# Exploring a nanobody interface with an archaeal MCM protein

The starting design is a 125-residue nanobody that meets its target mainly through CDR3, with support from CDR1 and CDR2. The target is a minichromosome maintenance (MCM) C-terminal domain-containing protein from a Desulfurococcaceae archaeon, possibly just one domain of it. All structures and binding effects here are computed, and none is measured.

Target sequence: MGELENFLSLRPQARARYLTILKLLINPLRWSEVRAGVSVKLKREVSDKQLTHYLKELIDYGLIEKPITST

Starting nanobody: QVQLQESGGGLVQAGGSLRLSCAASGGTDSTNPIGWFRQAPGKEREFVAASSGRRGRTYYADSVRGRFTISRDNAKNTVYLEMNSLKPEDTAVYYCAATSEVSLAGRFPNSVDFWGQGTQVTVSS

Backbone model:
């Protein structure tokens, strides 16, 4: 059982959303591209706040890497 | 605005050791991954190692695993590459790198937005 399954087991109600994000990131993407892709894949409006929360949890757990923010 | 500055390169005998430093500033902090790449003459730039920002995870190319150690000093926003058991095939210009792309852990993105100047490492036989 890998780190991914440990992460998901603690968050069963959001499992599909996290897996969707991780599948999008098979190829690295800009932050804006992740946001766009998640909305398309989930076929519903995901609030910016919800998406930021999911990405932050993935970053904090160490499943994805936080990029440098450029202006 | 992001600036990366490598130091610590030089000449060393095979089997020897060297420590490279990458000082980061201008929009980076300890939560961002920093990677090391290298380029030997006539070859493509290749991934060497990366330090995850948040969890302190480290990633290594197979060719350097067990010989190189990456570490991070959060107070100085500096990443180090300790290179041991050096071989002539480690001879290259070493670059530190930062990215604006999101990636899965265990990978450093191929699209690098910010490179340092590079520091030459030469390993004599």
């Amino acid at each position: 059982m890998g780190e991914l399954e440990n992460f998901l087991s603690l968050r069963p109600q959001a499992r599909a959303r996290y897996l969707t994000i991780l599948k999008l990131l098979i190829n690295p993407l800009r932050w804006s591209e992740v946001r766009a892709g998640v909305s398309v894949k989930l076929k519903r409006e995901v609030s910016d706040k919800q998406l930021t929360h999911y990405l932050k949890e993935l970053i904090d757990y160490g499943l994805i890497e936080k990029p440098i923010t450029s202006t | 605005q992001v600036q990366l500055q490598e130091s610590g390169g030089g000449l060393v005998q095979a089997g020897g050791s060297l420590r490279l430093s990458c000082a980061a500033s201008g929009g980076t902090d300890s939560t961002n991954p920093i990677g090391w790449f290298r380029q030997a003459p006539g070859k493509e730039r290749e991934f060497v190692a990366a330090s995850s920002g948040r969890r302190g995870r480290t990633y290594y190319a197979d060719s350097v695993r067990g010989r190189f150690t990456i570490s991070r000093d959060n107070a100085k926003n500096t990443v180090y590459l300790e290179m041991n058991s050096l071989k002539p095939e480690d001879t290259a210009v070493y670059y530190c790198a930062a990215t604006s792309e999101v990636s899965l852990a265990g990978r450093f993105p191929n699209s690098v937005d910010f490179w340092g100047q590079g520091t030459q490492v030469t390993v004599s036989s």

Numbering is sequential along each chain and follows no antibody scheme. The binder's CDR3 rests on the target from Leu22 to Val34 and forms backbone hydrogen bonds with target Leu29, Leu63, Glu65 and Ile68. CDR1 lies near target Ile68, while CDR2 reaches Glu3, Asp60, Tyr61 and Glu65.

Every substitution is in the binder. Each mutant is built from and compared with the working design, meaning the best so far.

## p.Thr28Ile and p.Glu101Gly

Thr28 in CDR1 touches target Ile68, and Glu101 in CDR3 lies along target Pro28, Leu29 and Arg30. What happens when they become isoleucine and glycine?

The pair is predicted to be strongly deleterious, and no reliable pose emerges. Glycine may sacrifice packing and loosen the loop, but the effects of the two substitutions cannot be separated.

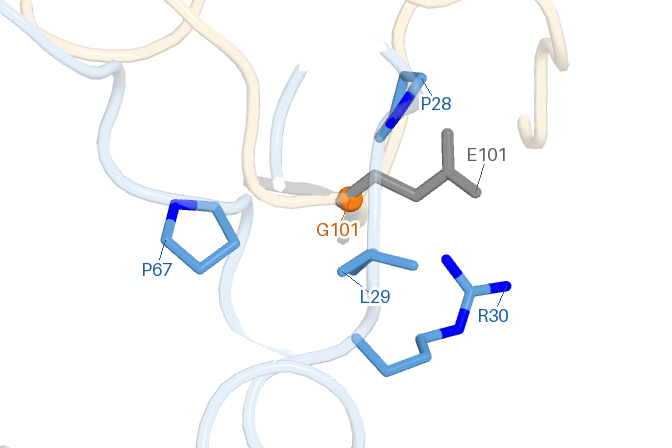
The p.Glu101Gly site with target Pro28, Leu29, Arg30 and Pro67, showing the old side chain in gray, the new residue in orange and the target in blue. These views use one predicted model apiece and draw its polar contacts as dashes; the description keeps to bonds found in a majority of the models.

## p.Ser52Lys

Ser52 in CDR2 hydrogen-bonds to target Glu65. How does a positively charged lysine fare beside this acid?

It is computed to be highly unfavorable, leaving the binding mode uncertain. The charges are complementary, but the site may only have room for a short side chain.

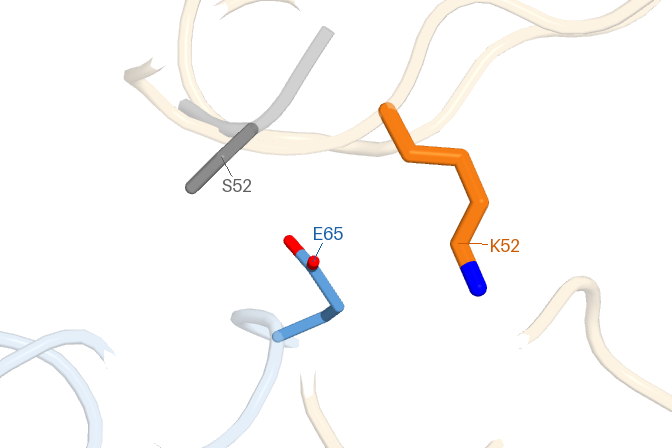
The p.Ser52Lys site beside target Glu65.

## p.Val102Arg and p.Arg107Ser

In CDR3, Val102 nestles among target Leu25, Trp31, Val34, Ile64 and Pro67, while Arg107 hydrogen-bonds to the backbone of target Ile26. What do arginine and serine do in their places?

Together they are predicted to be very harmful, with no dependable model of the complex. Burying a charge in a hydrophobic pocket is a plausible cost, though shortening residue 107 could also matter.

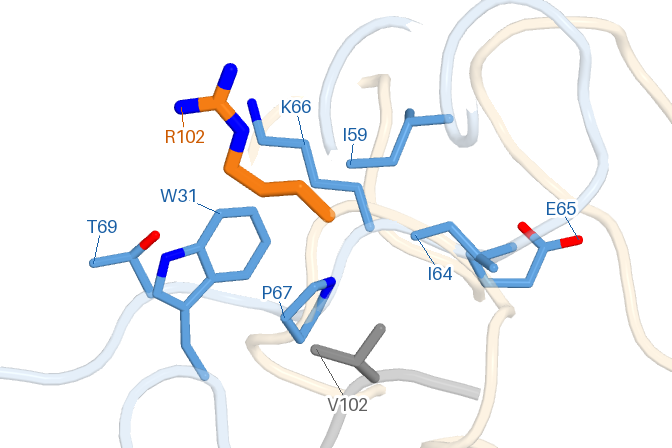
The p.Val102Arg substitution laid onto the earlier pose, near target Trp31, Ile59, Ile64 and Pro67.

## p.Ala105Phe

Ala105 in CDR3 touches target Leu63 and shares a backbone hydrogen bond with it. What is the effect of an aromatic ring here?

The substitution is computed to be unfavorable, and the mutant cannot be placed with confidence. Where the backbones approach so closely, a ring may be hard to accommodate.

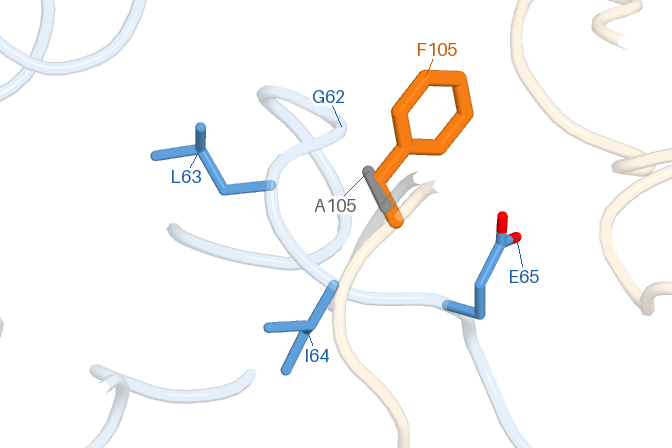
The p.Ala105Phe site with target Gly62, Leu63, Ile64 and Glu65.

## p.Glu101Asp and p.Phe114Met

Glu101 rests on target Pro28, Leu29 and Arg30, and Phe114, late in CDR3, leans on target Ile68. How does the interface respond to a shorter acid and a flexible methionine?

A large deleterious effect is predicted, and no convincing pose remains. Both substitutions could reduce packing, so either might be responsible.

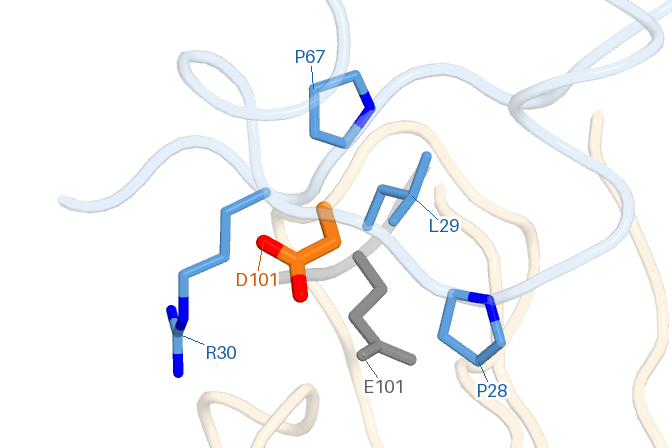
The p.Glu101Asp site with target Pro28, Leu29, Arg30 and Pro67.

## p.Val102Thr and p.Arg107Tyr

Val102 occupies the pocket by target Leu25 and Trp31, and Arg107 bonds to the target's Ile26 backbone. What follows from threonine and tyrosine at these positions?

This mutant is computed to be strongly unfavorable, with its placement unresolved. Threonine resembles valine in shape but brings a hydroxyl into nonpolar surroundings. That may be costly, although the replacement of Arg107 again clouds the interpretation.

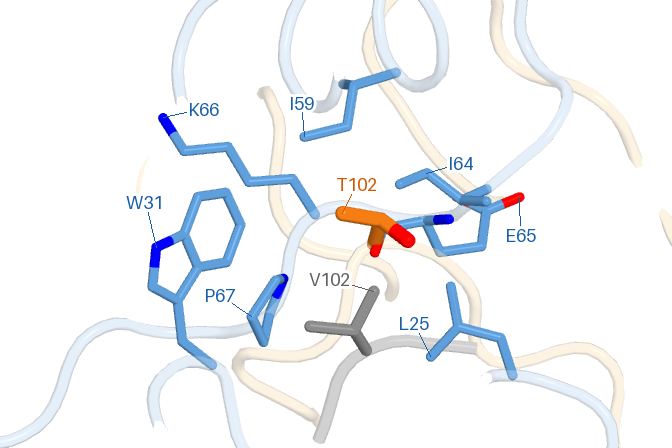
The p.Val102Thr substitution laid onto the earlier pose, near target Leu25, Trp31, Ile64 and Pro67.

## p.Thr28Val and p.Asn110Gln

Thr28 contacts target Ile68, whereas Asn110 in CDR3 has no lasting partner on the target. What comes of valine and glutamine here?

The pair is predicted to be beneficial and becomes the working design. Val28 still touches Ile68, and Gln110 stays free of steady contacts. Elsewhere, the binder's Gly53 backbone gains a hydrogen bond to target Glu65, while binder Val2 leaves Ile68. Valine may suit its nonpolar neighbor, but neither substitution is tested alone.

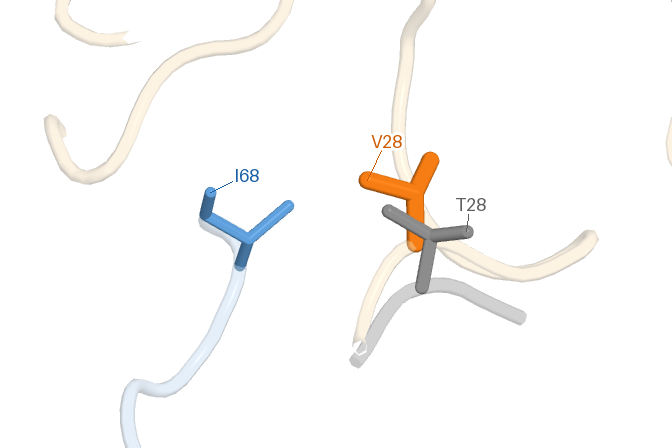
The p.Thr28Val site beside target Ile68.

## p.Leu104Val

Leu104 in CDR3 sits against Leu22 and Leu25 on a target helix. How does the shorter valine compare?

It is predicted to be harmful. Yet Val104 keeps those contacts, adds target Ile26 and forms a backbone hydrogen bond with Leu25, while binder Glu101 gains a salt bridge to target Arg30. The contacts do not explain the result.

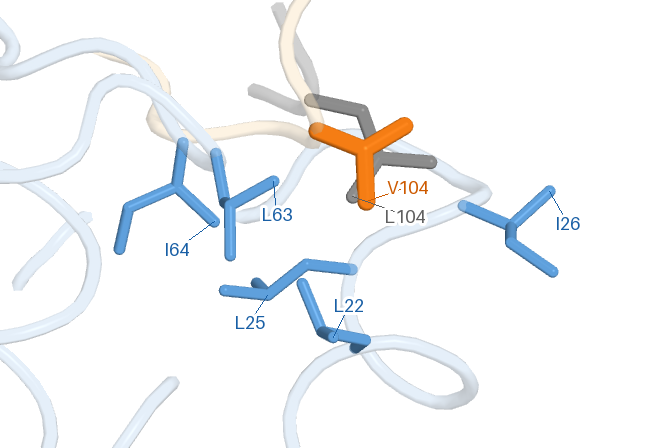
The p.Leu104Val site with target Leu22, Leu25, Ile26, Leu63 and Ile64.

## p.Ala105Leu and p.Asp113Glu

Ala105 lies against target Leu63, and Asp113 in CDR3 forms a salt bridge with target Arg30. What if both side chains grow, to leucine and glutamate?

The combination is computed to be very unfavorable. The salt bridge and the backbone bond to Leu63 survive, but residue 105 no longer packs against Leu63. Binder Arg55 and Arg57 lose their contacts with target Tyr61 and Gly62, respectively. Binder Glu101 stops packing against Arg30 and sits near the like-charged target Glu33. The longer side chains may be shifting the loops.

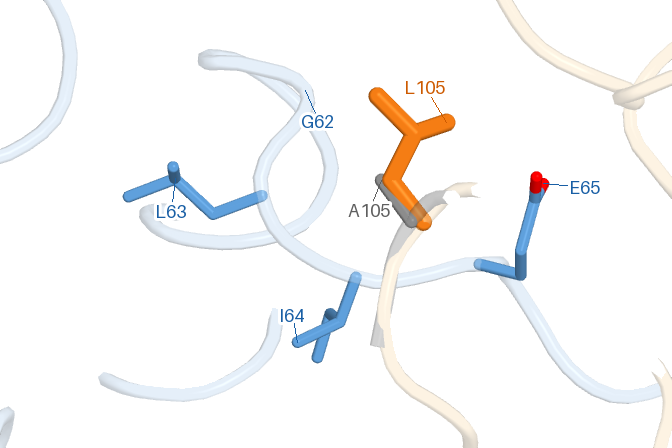
The p.Ala105Leu site with target Gly62, Leu63, Ile64 and Glu65.

## p.Thr99Tyr

Thr99 in CDR3 meets target Ile68 through a hydrogen bond between backbones. Does its side chain matter if it becomes tyrosine?

The substitution is predicted to be severely deleterious, and no trustworthy pose is found. The contacts offer no direct explanation, though tyrosine might disturb the shape of the loop itself.

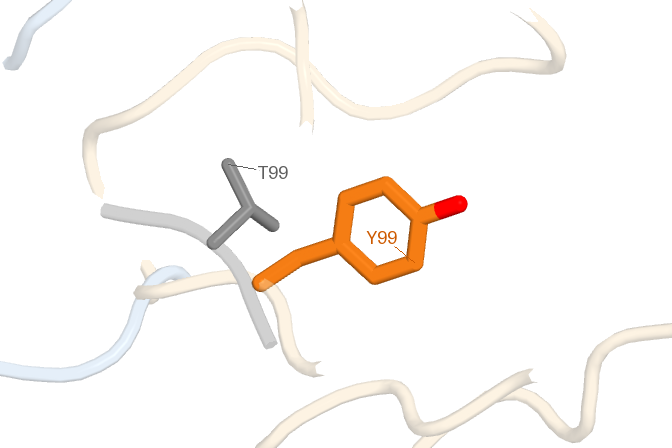
The p.Thr99Tyr substitution laid onto the earlier pose, with no target residue close enough to draw.

## p.Asp113Tyr

Asp113 pairs with the positive charge of target Arg30. What does an uncharged aromatic residue do instead?

Tyrosine is predicted to be highly harmful, leaving no well-defined complex. It cannot form the salt bridge. Since the glutamate mutant keeps that bridge and also fares badly, albeit alongside another substitution, length may matter as well as charge.

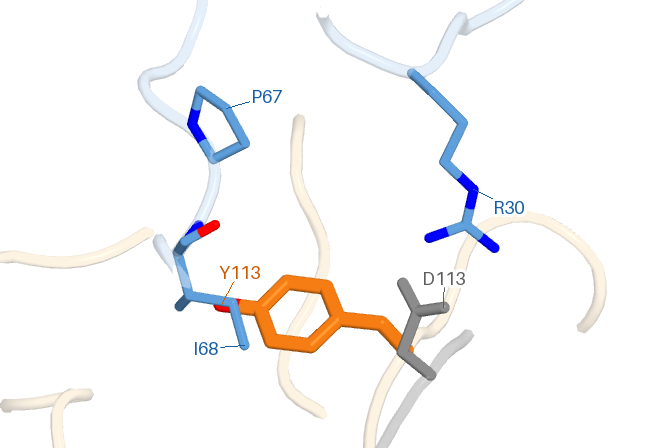
The p.Asp113Tyr substitution laid onto the earlier pose, near target Arg30, Pro67 and Ile68.

## p.Glu101Arg

Glu101 runs along target Pro28, Leu29 and Arg30. What does reversing its charge do?

The reversal is computed to be favorable, and Arg101 joins the working design. It keeps the packing and forms a salt bridge with target Glu33, despite lying near the positive Arg30. Binder Arg57 loses its bond to target Gly62, and binder Val102 loses touch with target Trp31 and Val34. A long side chain that covers the loop and can reach Glu33 seems to suit this site, consistent with the poor showing of the mutants carrying glycine or aspartate.

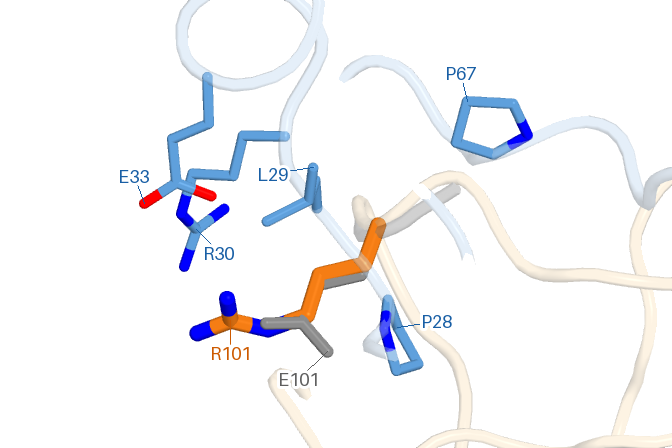
The p.Glu101Arg site with target Pro28, Leu29, Arg30, Glu33 and Pro67.

## p.Ser52His

Ser52 offers its small hydroxyl to target Glu65. How does histidine, another hydrogen-bond donor, perform?

Its effect is predicted to be strongly deleterious. His52 keeps the hydrogen bond and also presses against Glu65, so the contacts alone do not account for this. Taken with the lysine result, it suggests that small size is important.

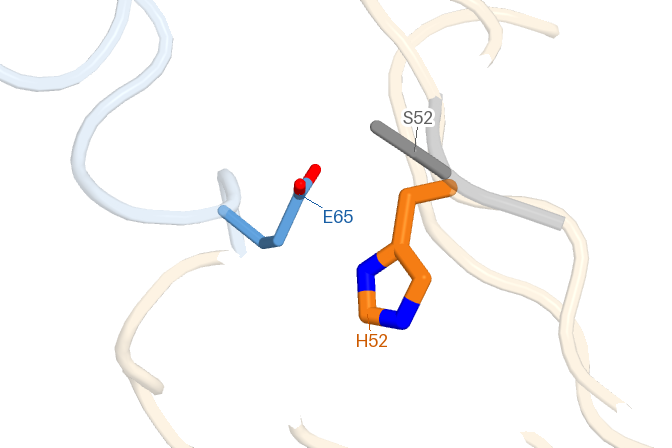
The p.Ser52His site beside target Glu65.

## p.Ser103Phe

Ser103 in CDR3 touches target Pro28 and makes a backbone hydrogen bond with target Glu65. What happens with a bulky phenylalanine?

It is predicted to be helpful and is carried forward. Phe103 preserves both interactions and now also packs against Glu65. The ring probably covers surface between Pro28 and Glu65 that serine leaves open.

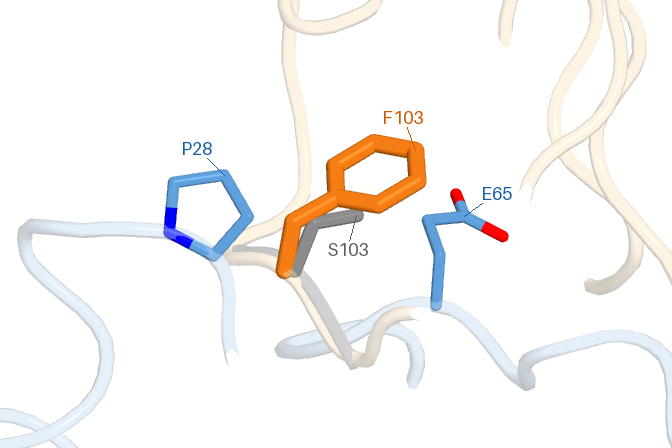
The p.Ser103Phe site with target Pro28 and Glu65.

## p.Arg55Met and p.Ala105Leu

In the working design, Arg55 in CDR2 bonds to the backbones of target Asp60 and Tyr61 and rests on Tyr61. Ala105 adjoins target Leu63. How do methionine and leucine fare?

The pair is computed to be unfavorable. Met55, whose side chain cannot donate hydrogen bonds, makes no steady contact. Leu105 keeps the backbone bond but packs against target Glu65 instead of Leu63, and binder Leu104 loses target Leu22. Either substitution could contribute, though every mutant with a larger residue at 105 has fallen behind.

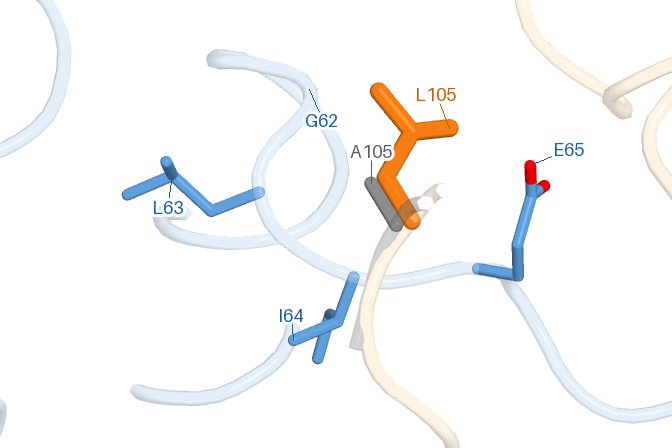
The p.Ala105Leu site in this mutant, with target Gly62, Leu63, Ile64 and Glu65.

## p.Val102Phe and p.Ser111Arg

Val102 now contacts target Leu25, Ile64 and Pro67, while Ser111 in CDR3 only grazes target Pro28. What do phenylalanine and arginine bring?

This mutant is predicted to be beneficial and takes over as the working design. Phe102 gives up Ile64 but reaches target Arg30, Trp31, Leu55 and Ile59, keeping Leu25, Pro67 and a backbone bond to Leu29. Binder Leu104 gains target Ile26, and Arg111 has no steady partner. Better filling of the pocket is the likely reason, though an indirect effect of Arg111 cannot be excluded.

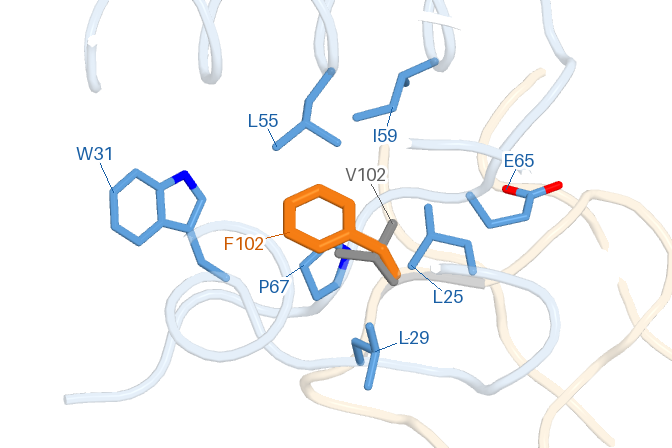
The p.Val102Phe site with target Leu25, Trp31, Leu55, Ile59 and Pro67.

## p.Asn32Asp and p.Phe102Trp

Asn32 in CDR1 bonds to the backbones of target Lys66 and Pro67 and touches Ile68. Phe102 fills the pocket by target Leu25 and Trp31. What results from aspartate and tryptophan?

Together they are predicted to be harmful. Asp32 trades the backbone bonds for a salt bridge with Lys66. Trp102 adds target Val34, Ile64 and Lys66 but loses Arg30, and binder Arg55 gains a bond to the target's Asp60 backbone. However, binder Val2 and Val28 lose Ile68, and binder Gly53 loses its bond to Glu65. The missing amide or the larger ring may displace the neighboring loops.

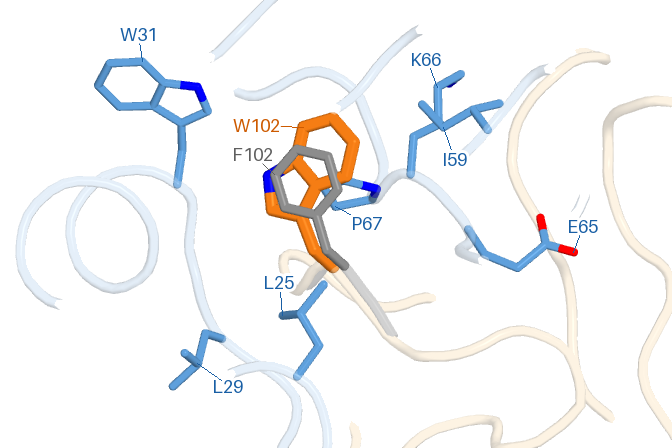
The p.Phe102Trp site with target Leu25, Trp31, Ile59, Lys66 and Pro67.

## What the target wants from a binder

The best design carries p.Thr28Val, p.Glu101Arg, p.Val102Phe, p.Ser103Phe, p.Asn110Gln and p.Ser111Arg. It is computed to be far more favorable than the start, and its interface is modelled with confidence.

Final nanobody: QVQLQESGGGLVQAGGSLRLSCAASGGVDSTNPIGWFRQAPGKEREFVAASSGRRGRTYYADSVRGRFTISRDNAKNTVYLEMNSLKPEDTAVYYCAATSRFFLAGRFPQRVDFWGQGTQVTVSS

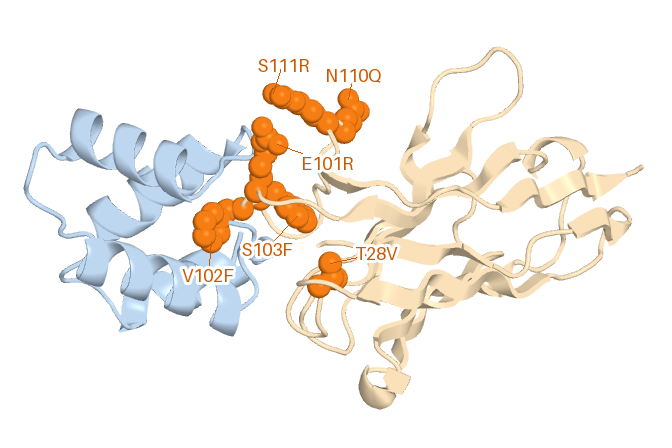
The whole final complex, with the target pale blue, the binder pale orange and the side chains that differ from the start as orange spheres.

The predictions favor a hydrophobic CDR3 core held by backbone hydrogen bonds. In the binder, that means Phe102 in the pocket lined by target Leu25, Trp31, Leu55 and Ile59, Phe103 across target Pro28 and Glu65, and Leu104 against the helix bearing target Leu22. Binder position 101 prefers arginine along the target's Pro28 to Arg30 loop, although its salt bridge to Glu33 does not persist in the final model.

Around this core, the predictions favor keeping binder Ser52 small and polar beside target Glu65, Ala105 small beside target Leu63, and Asp113 short and acidic beside target Arg30. Binder Val28, Asn32 and Phe114 gather around target Ile68, while binder Arg54 and Arg57 pair with target Asp60 and Glu3.

They argue against bulk at binder positions 52, 99, 105 and 113, and against shortening Leu104. Evidence from paired substitutions also cautions against polar residues or tryptophan at 102, short residues at 101, and replacing Arg107. Added contacts alone do not ensure better predicted binding, and each side chain seems to need the right size for its site.